# Substitutions in a nanobody against RelE

The target is the addiction module toxin RelE from Bacteroidota.

Target sequence: MKKIRELVFYREYATDFIQEQPDNVQKKIFHVLNIVRTYDPIPPMFFKHVEAGLYEIRIEFQSNIYRIFWLKGQICSCGVL

Starting nanobody, numbered sequentially along the chain: EVQLVESGGGLVQPGGSLTLSCAASGFLVGTNIMAWYRQAPGKKRELVAGIYEVGVLKYMDSVKGRFTISRDNAKNSVYLQMNSLRAEDTAVYYCAASKNFSSKYYYWGQGTLVTVSS

Predicted complex (target, then binder):
């Protein structure tokens, strides 16, 4: 699919968290990141405006909620509730 | 057999530009994490730029805005466009590949030398 947004990891913050997750969780996270890269509009179930320039990408998987914060095209953090 | 072959290195003046290429065989670049590393004399090998399978990118801080990683799945190749080159960018540049969902690199090219000098 054609890219319409450039996503870039900021340092190691999100990648360190993602690498510690089981493979199926990693696959789900990257699948949603690709939706963010390629869909216009981004489906609201994955994407929420928080404040100026800051967005939350929200992923529900296997009873967990994974949150990815995105600022100016940079993925700044990832965590789980 | 898996191979990564880098090309495009050379001598360039500060402020100049180079494009590095990495041709892959034995696997598909689009289904792997691909990266460029560099190693200057007496220093440890360091990550320069990476591209994950789905196309999310990563850059070391000192090259952000100057270097661009890209790939062409049809040519099974990865590129590093280097602009505004500085003497500190002098190093051997290596192409590397890793399996999906892993940051461990299983395959390395032989490297291509980039020298930035007046």
């Amino acid at each position: 699919m054609k890219k319409i947004r450039e996503l870039v990891f900021y340092r190691e913050y999100a990648t360190d968290f993602i690498q510690e997750q089981p493979d199926n969780v990693q696959k789900k996270i990257f699948h949603v990141l690709n939706i963010v890269r390629t869909y216009d509009p981004i489906p609201p179930m994955f994407f929420k405006h928080v404040e100026a320039g800051l967005y939350e990408i929200r992923i529900e998987f296997q009873s967990n909620i994974y949150r990815i914060f995105w600022l100016k095209g940079q993925i700044c953090s990832c965590g789980v509730l | 057999e898996v191979q990564l072959v880098e090309s495009g290195g050379g001598l360039v003046q500060p402020g100049g530009s180079l494009t590095l290429s990495c041709a892959a065989s034995g696997f598909l670049v689009g289904t792997n994490i691909m990266a460029w590393y560099r190693q200057a004399p007496g220093k440890k090998r360091e990550l320069v730029a990476g591209i994950y399978e789905v196309g999310v990118l990563k850059y070391m801080d000192s090259v952000k805005g100057r270097f661009t990683i890209s790939r062409d799945n049809a040519k099974n190749s990865v590129y590093l466009q280097m602009n505004s080159l500085r003497a500190e960018d002098t190093a051997v540049y290596y192409c590397a590949a890793s399996k999906n969902f892993s940051s461990k690199y299983y395959y390395w090219g032989q490297g291509t030398l980039v020298t930035v000098s007046s």

All structures and binding changes here come from a computational model judging predicted interfaces, not from measurement.

## 1. V54A and F101E

What happens if the binder's CDR2 valine shrinks and its CDR3 phenylalanine becomes an acid?

Prediction: Computed binding goes down sharply. In the starting design, V54 lies against target F30 and N34, and F101 against target Q26 and K27. The variant has no reliable placement, perhaps because both substitutions remove nonpolar surface. The start remains the parent sequence, which only an improved variant replaces.

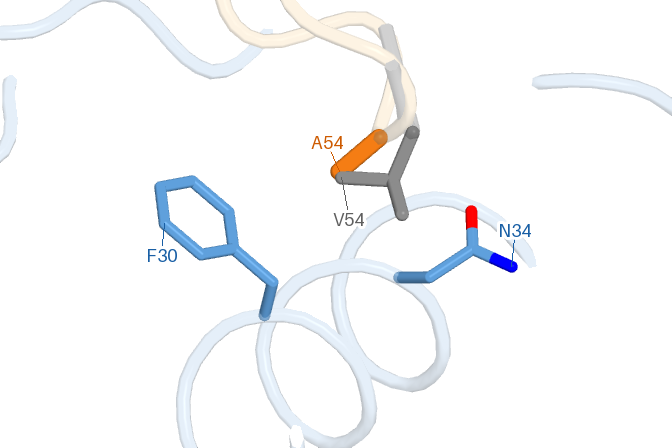
V54A overlaid on the earlier pose near target F30 and N34, with the old side chain gray, the new one orange and target residues blue. Each close-up shows one of several predicted models, with close polar atoms joined by dashes; the text follows the consensus of the predictions, so the two can differ.

## 2. V54R and V56F

How do arginine and phenylalanine fare in place of two CDR2 valines?

Prediction: Predicted affinity falls steeply. Binder V56 normally sits among target L7, F9 and L33, while the V54 backbone hydrogen-bonds to target R37. No dependable pose emerges, so crowding by the ring and repulsion between the arginines are only possible explanations.

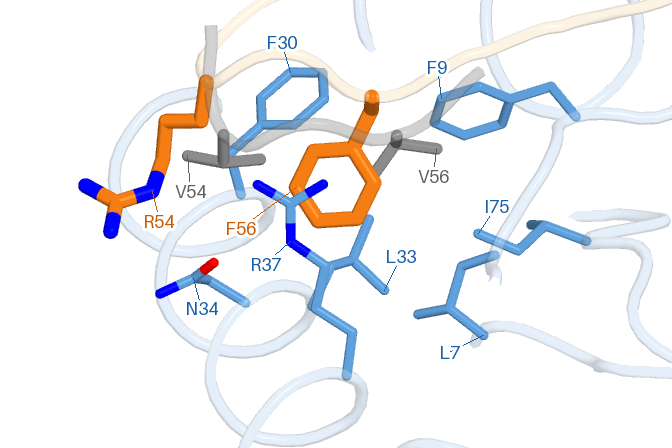
V54R and V56F beside target L7, F9, F30, L33, N34 and R37.

## 3. T31N and I33V

What follows from an amide and a shorter branched side chain in CDR1?

Prediction: The pair is computed to be highly unfavorable. Neither original residue touches the target steadily, yet the variant cannot be placed with confidence. The contacts do not explain this.

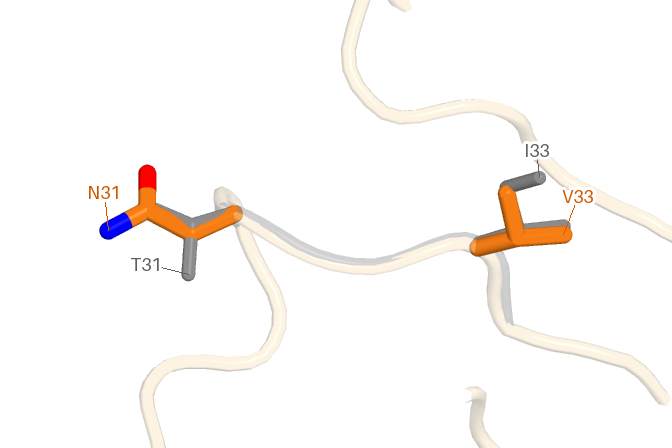
T31N and I33V overlaid on the earlier pose, with no target residue close enough to draw.

## 4. V54L and L57V

Suppose a valine and a leucine trade places within CDR2: what then?

Prediction: The exchange is predicted to destabilize the complex greatly. Binder L57 rests on target E6 and V8, and its backbone hydrogen-bonds to that of target L7 and F9, as neighboring strands do. The new pose is uncertain; side-chain shape may matter here even when hydrophobic character is preserved.

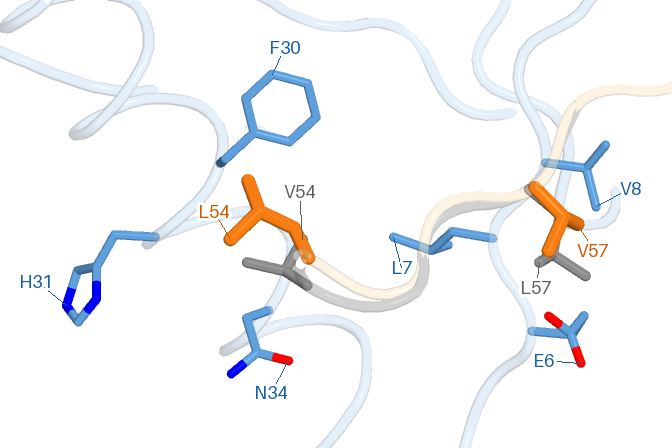
V54L and L57V overlaid on the earlier pose near target E6, V8, F30 and N34.

## 5. Y52F and K58P

What if CDR2 gives up a hydroxyl and takes on a proline?

Prediction: This is predicted to be strongly deleterious. Binder Y52 contacts target F9 and F30, while K58 touches target F9, hydrogen-bonds to the R11 backbone and forms a salt bridge with E12. The variant finds no convincing pose. Proline cannot supply those polar bonds and may distort the strand, though the missing hydroxyl could also contribute.

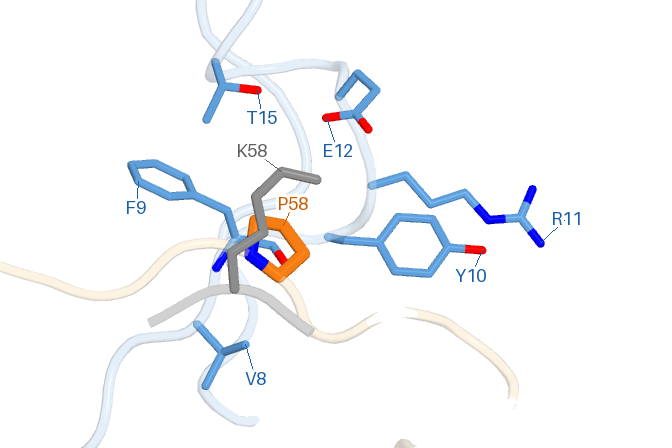
K58P overlaid on the earlier pose near target F9, R11 and E12.

## 6. G55P and Y59I

How does CDR2 respond to proline for glycine and isoleucine for tyrosine?

Prediction: There is a large fall in predicted affinity. In the parent sequence, G55 grazes target E6 and R37, and Y59 leans on target V8. The variant's placement is unresolved. Glycine permits backbone angles that proline forbids, and this loop may need them.

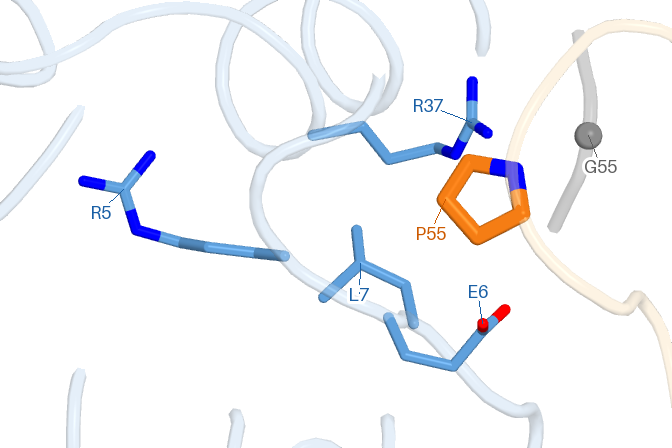
G55P overlaid on the earlier pose near target E6 and R37.

## 7. G55K and K58H

What about lysine at that glycine, with histidine at binder position 58?

Prediction: Computed binding drops far below that of the parent sequence, and no trustworthy pose remains. The new lysine would bring bulk and positive charge near target R37. Histidine, shorter and mostly neutral, may fail to replace the salt bridge to target E12.

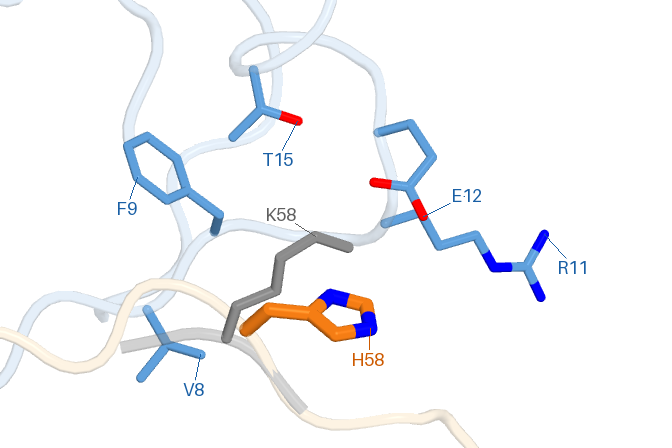
K58H overlaid on the earlier pose near target F9, R11 and E12.

## 8. V29S and K58R

What comes of a serine in CDR1 and an arginine for the CDR2 lysine?

Prediction: Predicted affinity rises, and this variant becomes the parent sequence. R58 keeps the contact with target F9 and the bond to the R11 backbone. It loses the salt bridge but lies along target R11 and E12 and hydrogen-bonds to T15, which binder F101 now also touches. Arginine's reach and broad, flat tip plausibly help. Binder position 29 has no steady contact either way, but its share cannot be separated.

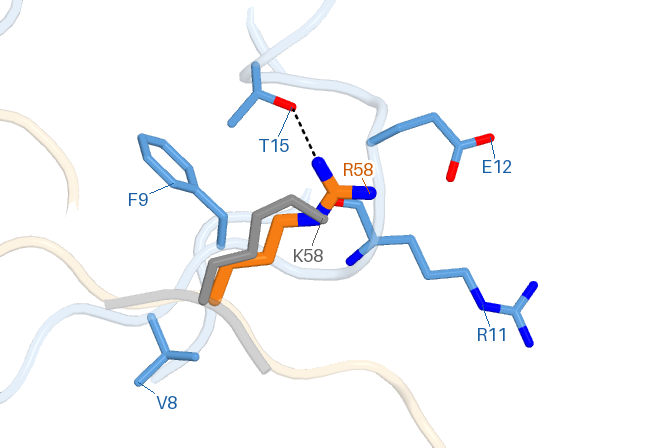
K58R beside target F9, R11, E12 and T15.

## 9. F101Y and S103T

What do an added hydroxyl and an added methyl do in CDR3?

Prediction: They are predicted to be about neutral and are not kept. F101 in the parent sequence spans target T15, I18, Q19, Q26 and F30; Y101 settles on Q26, K27 and F30. T103 gains backbone and side-chain hydrogen bonds to target Q19, while binder E53 leaves target F30 and R58 loses its packing against target R11. Gains and losses may cancel.

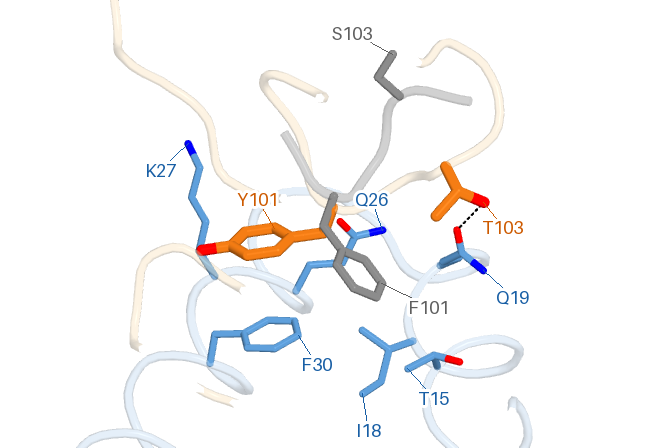
F101Y and S103T beside target Q19, Q26, K27 and F30.

## 10. V56W and F101E

Where does binding go with tryptophan in CDR2 and glutamate in CDR3?

Prediction: Computed binding goes down by a wide margin, with no credible pose. Tryptophan may overfill the space V56 occupies among target L7, F9, F30 and L33. Glutamate, as in variant 1, puts a charge where an aromatic ring lay against the target.

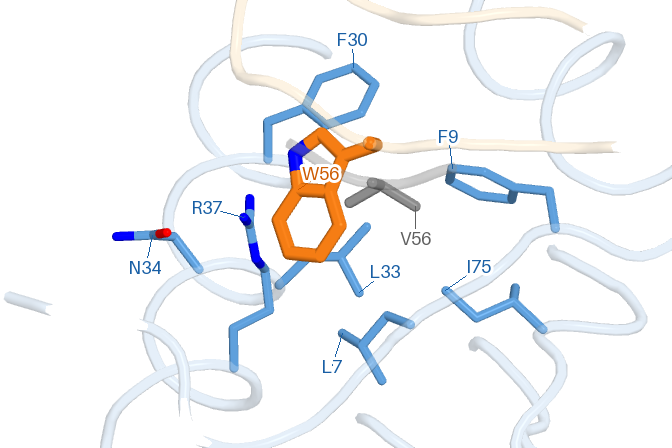
V56W beside target L7, F9, F30 and L33.

## 11. R58K and S102N

What if lysine returns to CDR2 while a CDR3 serine becomes asparagine?

Prediction: The combination is computed to be unfavorable. K58 regains the salt bridge to target E12 and still bonds to T15, but loses the R11 contacts. S102 hydrogen-bonds to target D23 and, through its backbone, Q26, whereas N102 only brushes Q19. The bond from binder K64 to target Q74 also goes. Either substitution could be responsible.

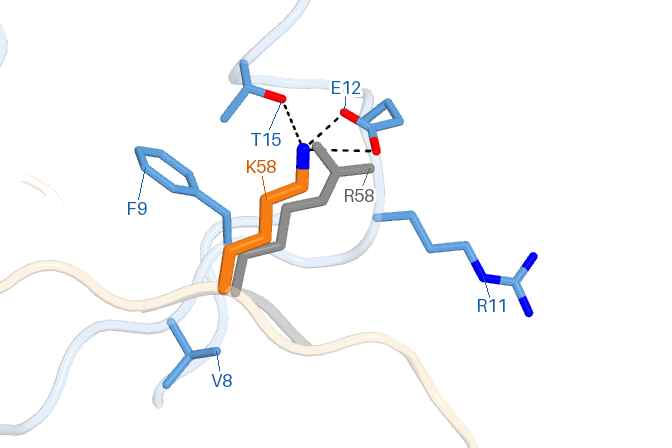
R58K beside target F9, R11, E12 and T15.

## 12. G55R and F101Y

How does arginine at the CDR2 glycine combine with tyrosine in CDR3?

Prediction: Together they are predicted to destabilize the complex severely, leaving its geometry undetermined. Since variant 9 tolerates Y101, suspicion falls on replacing G55, next to target E6 and R37, with a long cationic side chain.

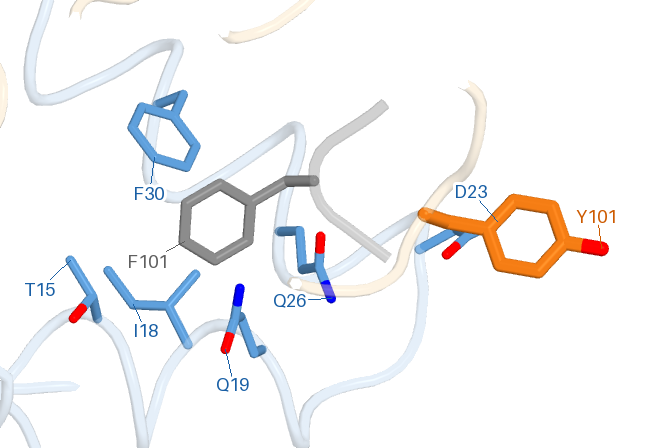
F101Y overlaid on the earlier pose near target T15, I18, Q19, Q26 and F30.

## 13. E53S and V54I

What results when one CDR2 side chain shrinks and its neighbor grows?

Prediction: Predicted affinity falls. S53 lacks the contact E53 makes with target F30. I54 keeps the interactions with target N34 and R37 and adds F30 and L33, but binder F101 withdraws from target T15, I18 and Q19. Extra packing in one loop may come at a cost to another.

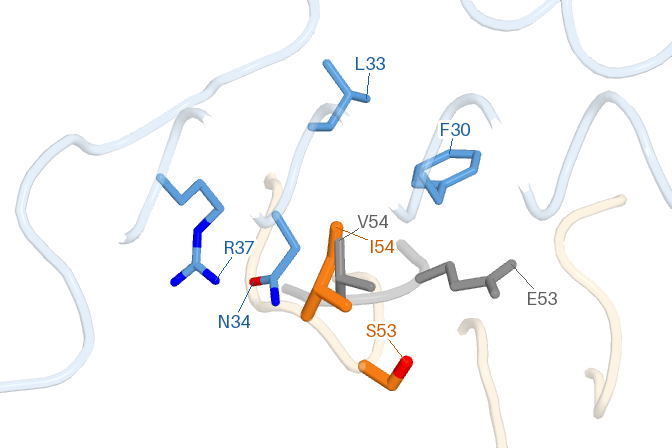
E53S and V54I beside target F30, L33, N34 and R37.

## 14. G55L and L57G

What happens when glycine and leucine switch positions in CDR2?

Prediction: The switch is predicted to be very deleterious, and no pose is reliable. L57G removes the side chain covering target E6 and V8 and may loosen the strand pairing, while G55L adds bulk where glycine only skims the target.

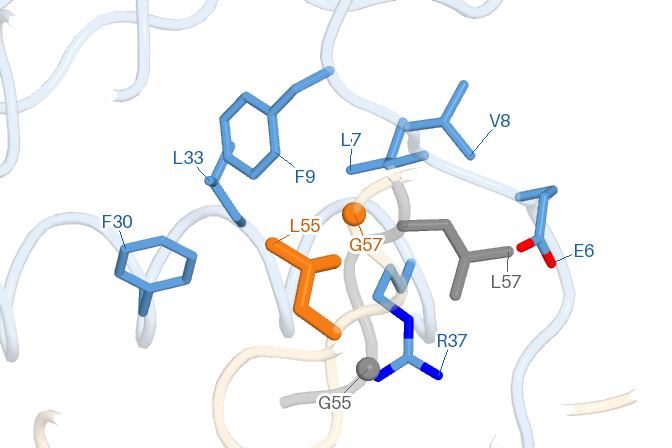
G55L and L57G beside target E6, L7, V8, F9 and R37.

## 15. V54A and V56L

How about making one CDR2 valine smaller and the other larger?

Prediction: Computed binding goes down. A54 retains the interactions with target N34 and R37 and touches F30, and L56 meets the same hydrophobic residues as V56. Elsewhere, binder Y52 loses target F30 and R58 loses its hydrogen bond to target T15, suggesting that the loop sits differently.

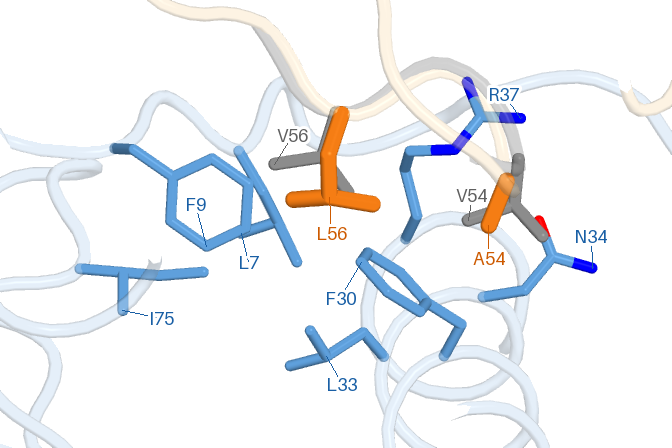
V54A and V56L beside target L7, F9, F30, L33 and N34.

## 16. K99E and F101Y

What does a charge reversal in CDR3 do alongside the tyrosine?

Prediction: Predicted affinity is essentially unchanged, so the parent sequence stays. Binder position 99 has no lasting target contact with either charge, and Y101 again meets target Q26, K27 and F30. R58 gains packing against target T15 but lets go of R11, in what looks like an even trade.

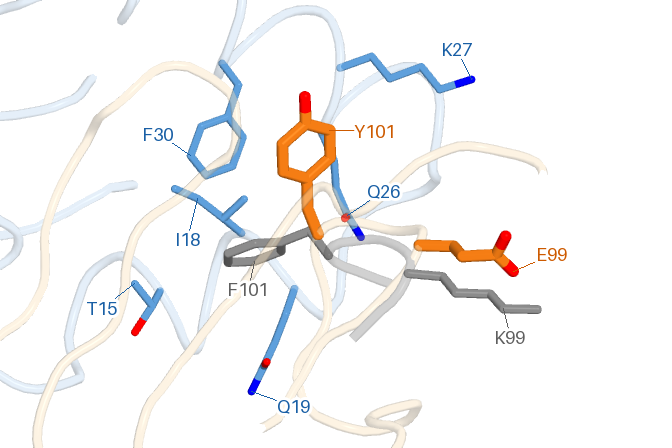
K99E and F101Y, shown with target Q26, K27 and F30.

## 17. E53D and F101Y

And if the same tyrosine comes with a shorter acid in CDR2?

Prediction: This pair is computed to be favorable and is carried forward. D53 gives up the contact with target F30, Y101 lies on target Q26, K27 and F30, and binder S103 gains hydrogen bonds to target Q19. R58 shifts its packing from target R11 and E12 to T15. Similar changes appear in the neutral variants 9 and 16, so D53 may make the difference, although the contacts do not show how.

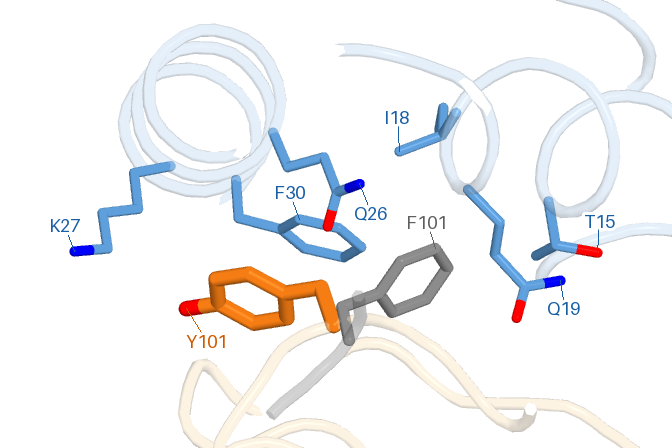
F101Y beside target Q19, Q26, K27 and F30.

## 18. I33Y and Y106L

What if CDR1 gains a tyrosine while CDR3 exchanges one for leucine?

Prediction: The substitutions are predicted to stabilize the complex, and both are kept. Neither position contacts the target consistently, before or after. An indirect effect on loop shape is conceivable, but the contacts offer no explanation.

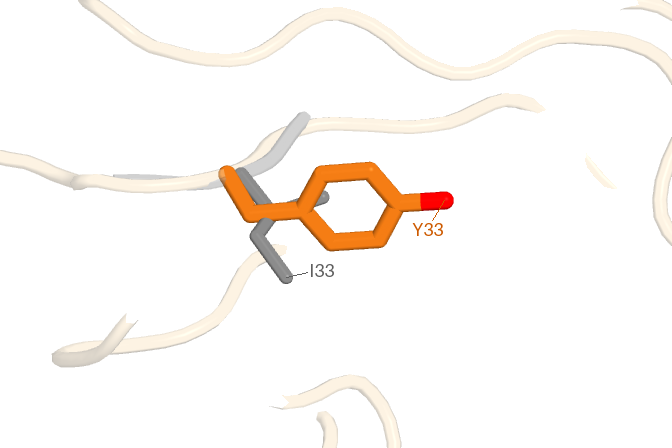
I33Y, with no target residue close enough to draw.

## What the predictions favor

Variant 18 is the best overall, carrying V29S, I33Y, E53D, K58R, F101Y and Y106L. Its predicted binding is far better than that of the start, with moderate confidence in the modelled interface.

Final sequence: EVQLVESGGGLVQPGGSLTLSCAASGFLSGTNYMAWYRQAPGKKRELVAGIYDVGVLRYMDSVKGRFTISRDNAKNSVYLQMNSLRAEDTAVYYCAASKNYSSKYLYWGQGTLVTVSS

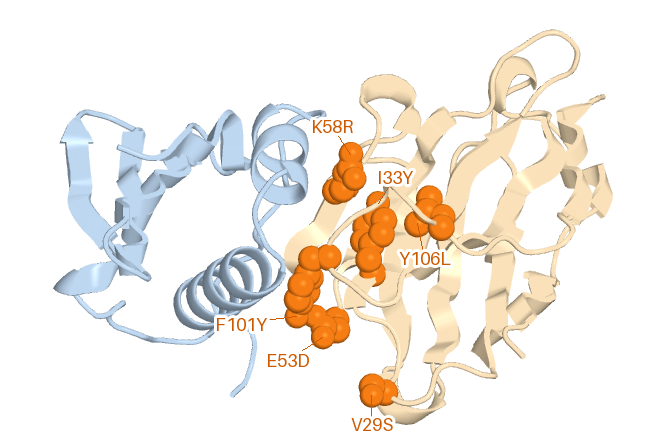
The final complex, with the target pale blue, the binder pale orange and side chains that differ from the start as orange spheres.

The predictions favor a binder anchored by CDR2. L57 pairs its backbone with the target strand at L7 and F9, while aromatic Y52 and compact V54 and V56 cover the hydrophobic patch around target F9, F30 and L33. Arginine appears preferable at binder position 58, against target F9 and T15.

In CDR3 they favor an aromatic ring at 101, against target Q26, K27 and F30, and a small hydroxyl residue at 103 for target Q19. Polar links complete the interface: binder D61 to target R11, K64 to target Q74, and K104 to target E20.

Because substitutions come in pairs, the cautions are inferences. The predictions disfavor replacing binder G55 or L57, resizing the valines at 54 and 56, placing proline or histidine at 58, and putting glutamate at 101.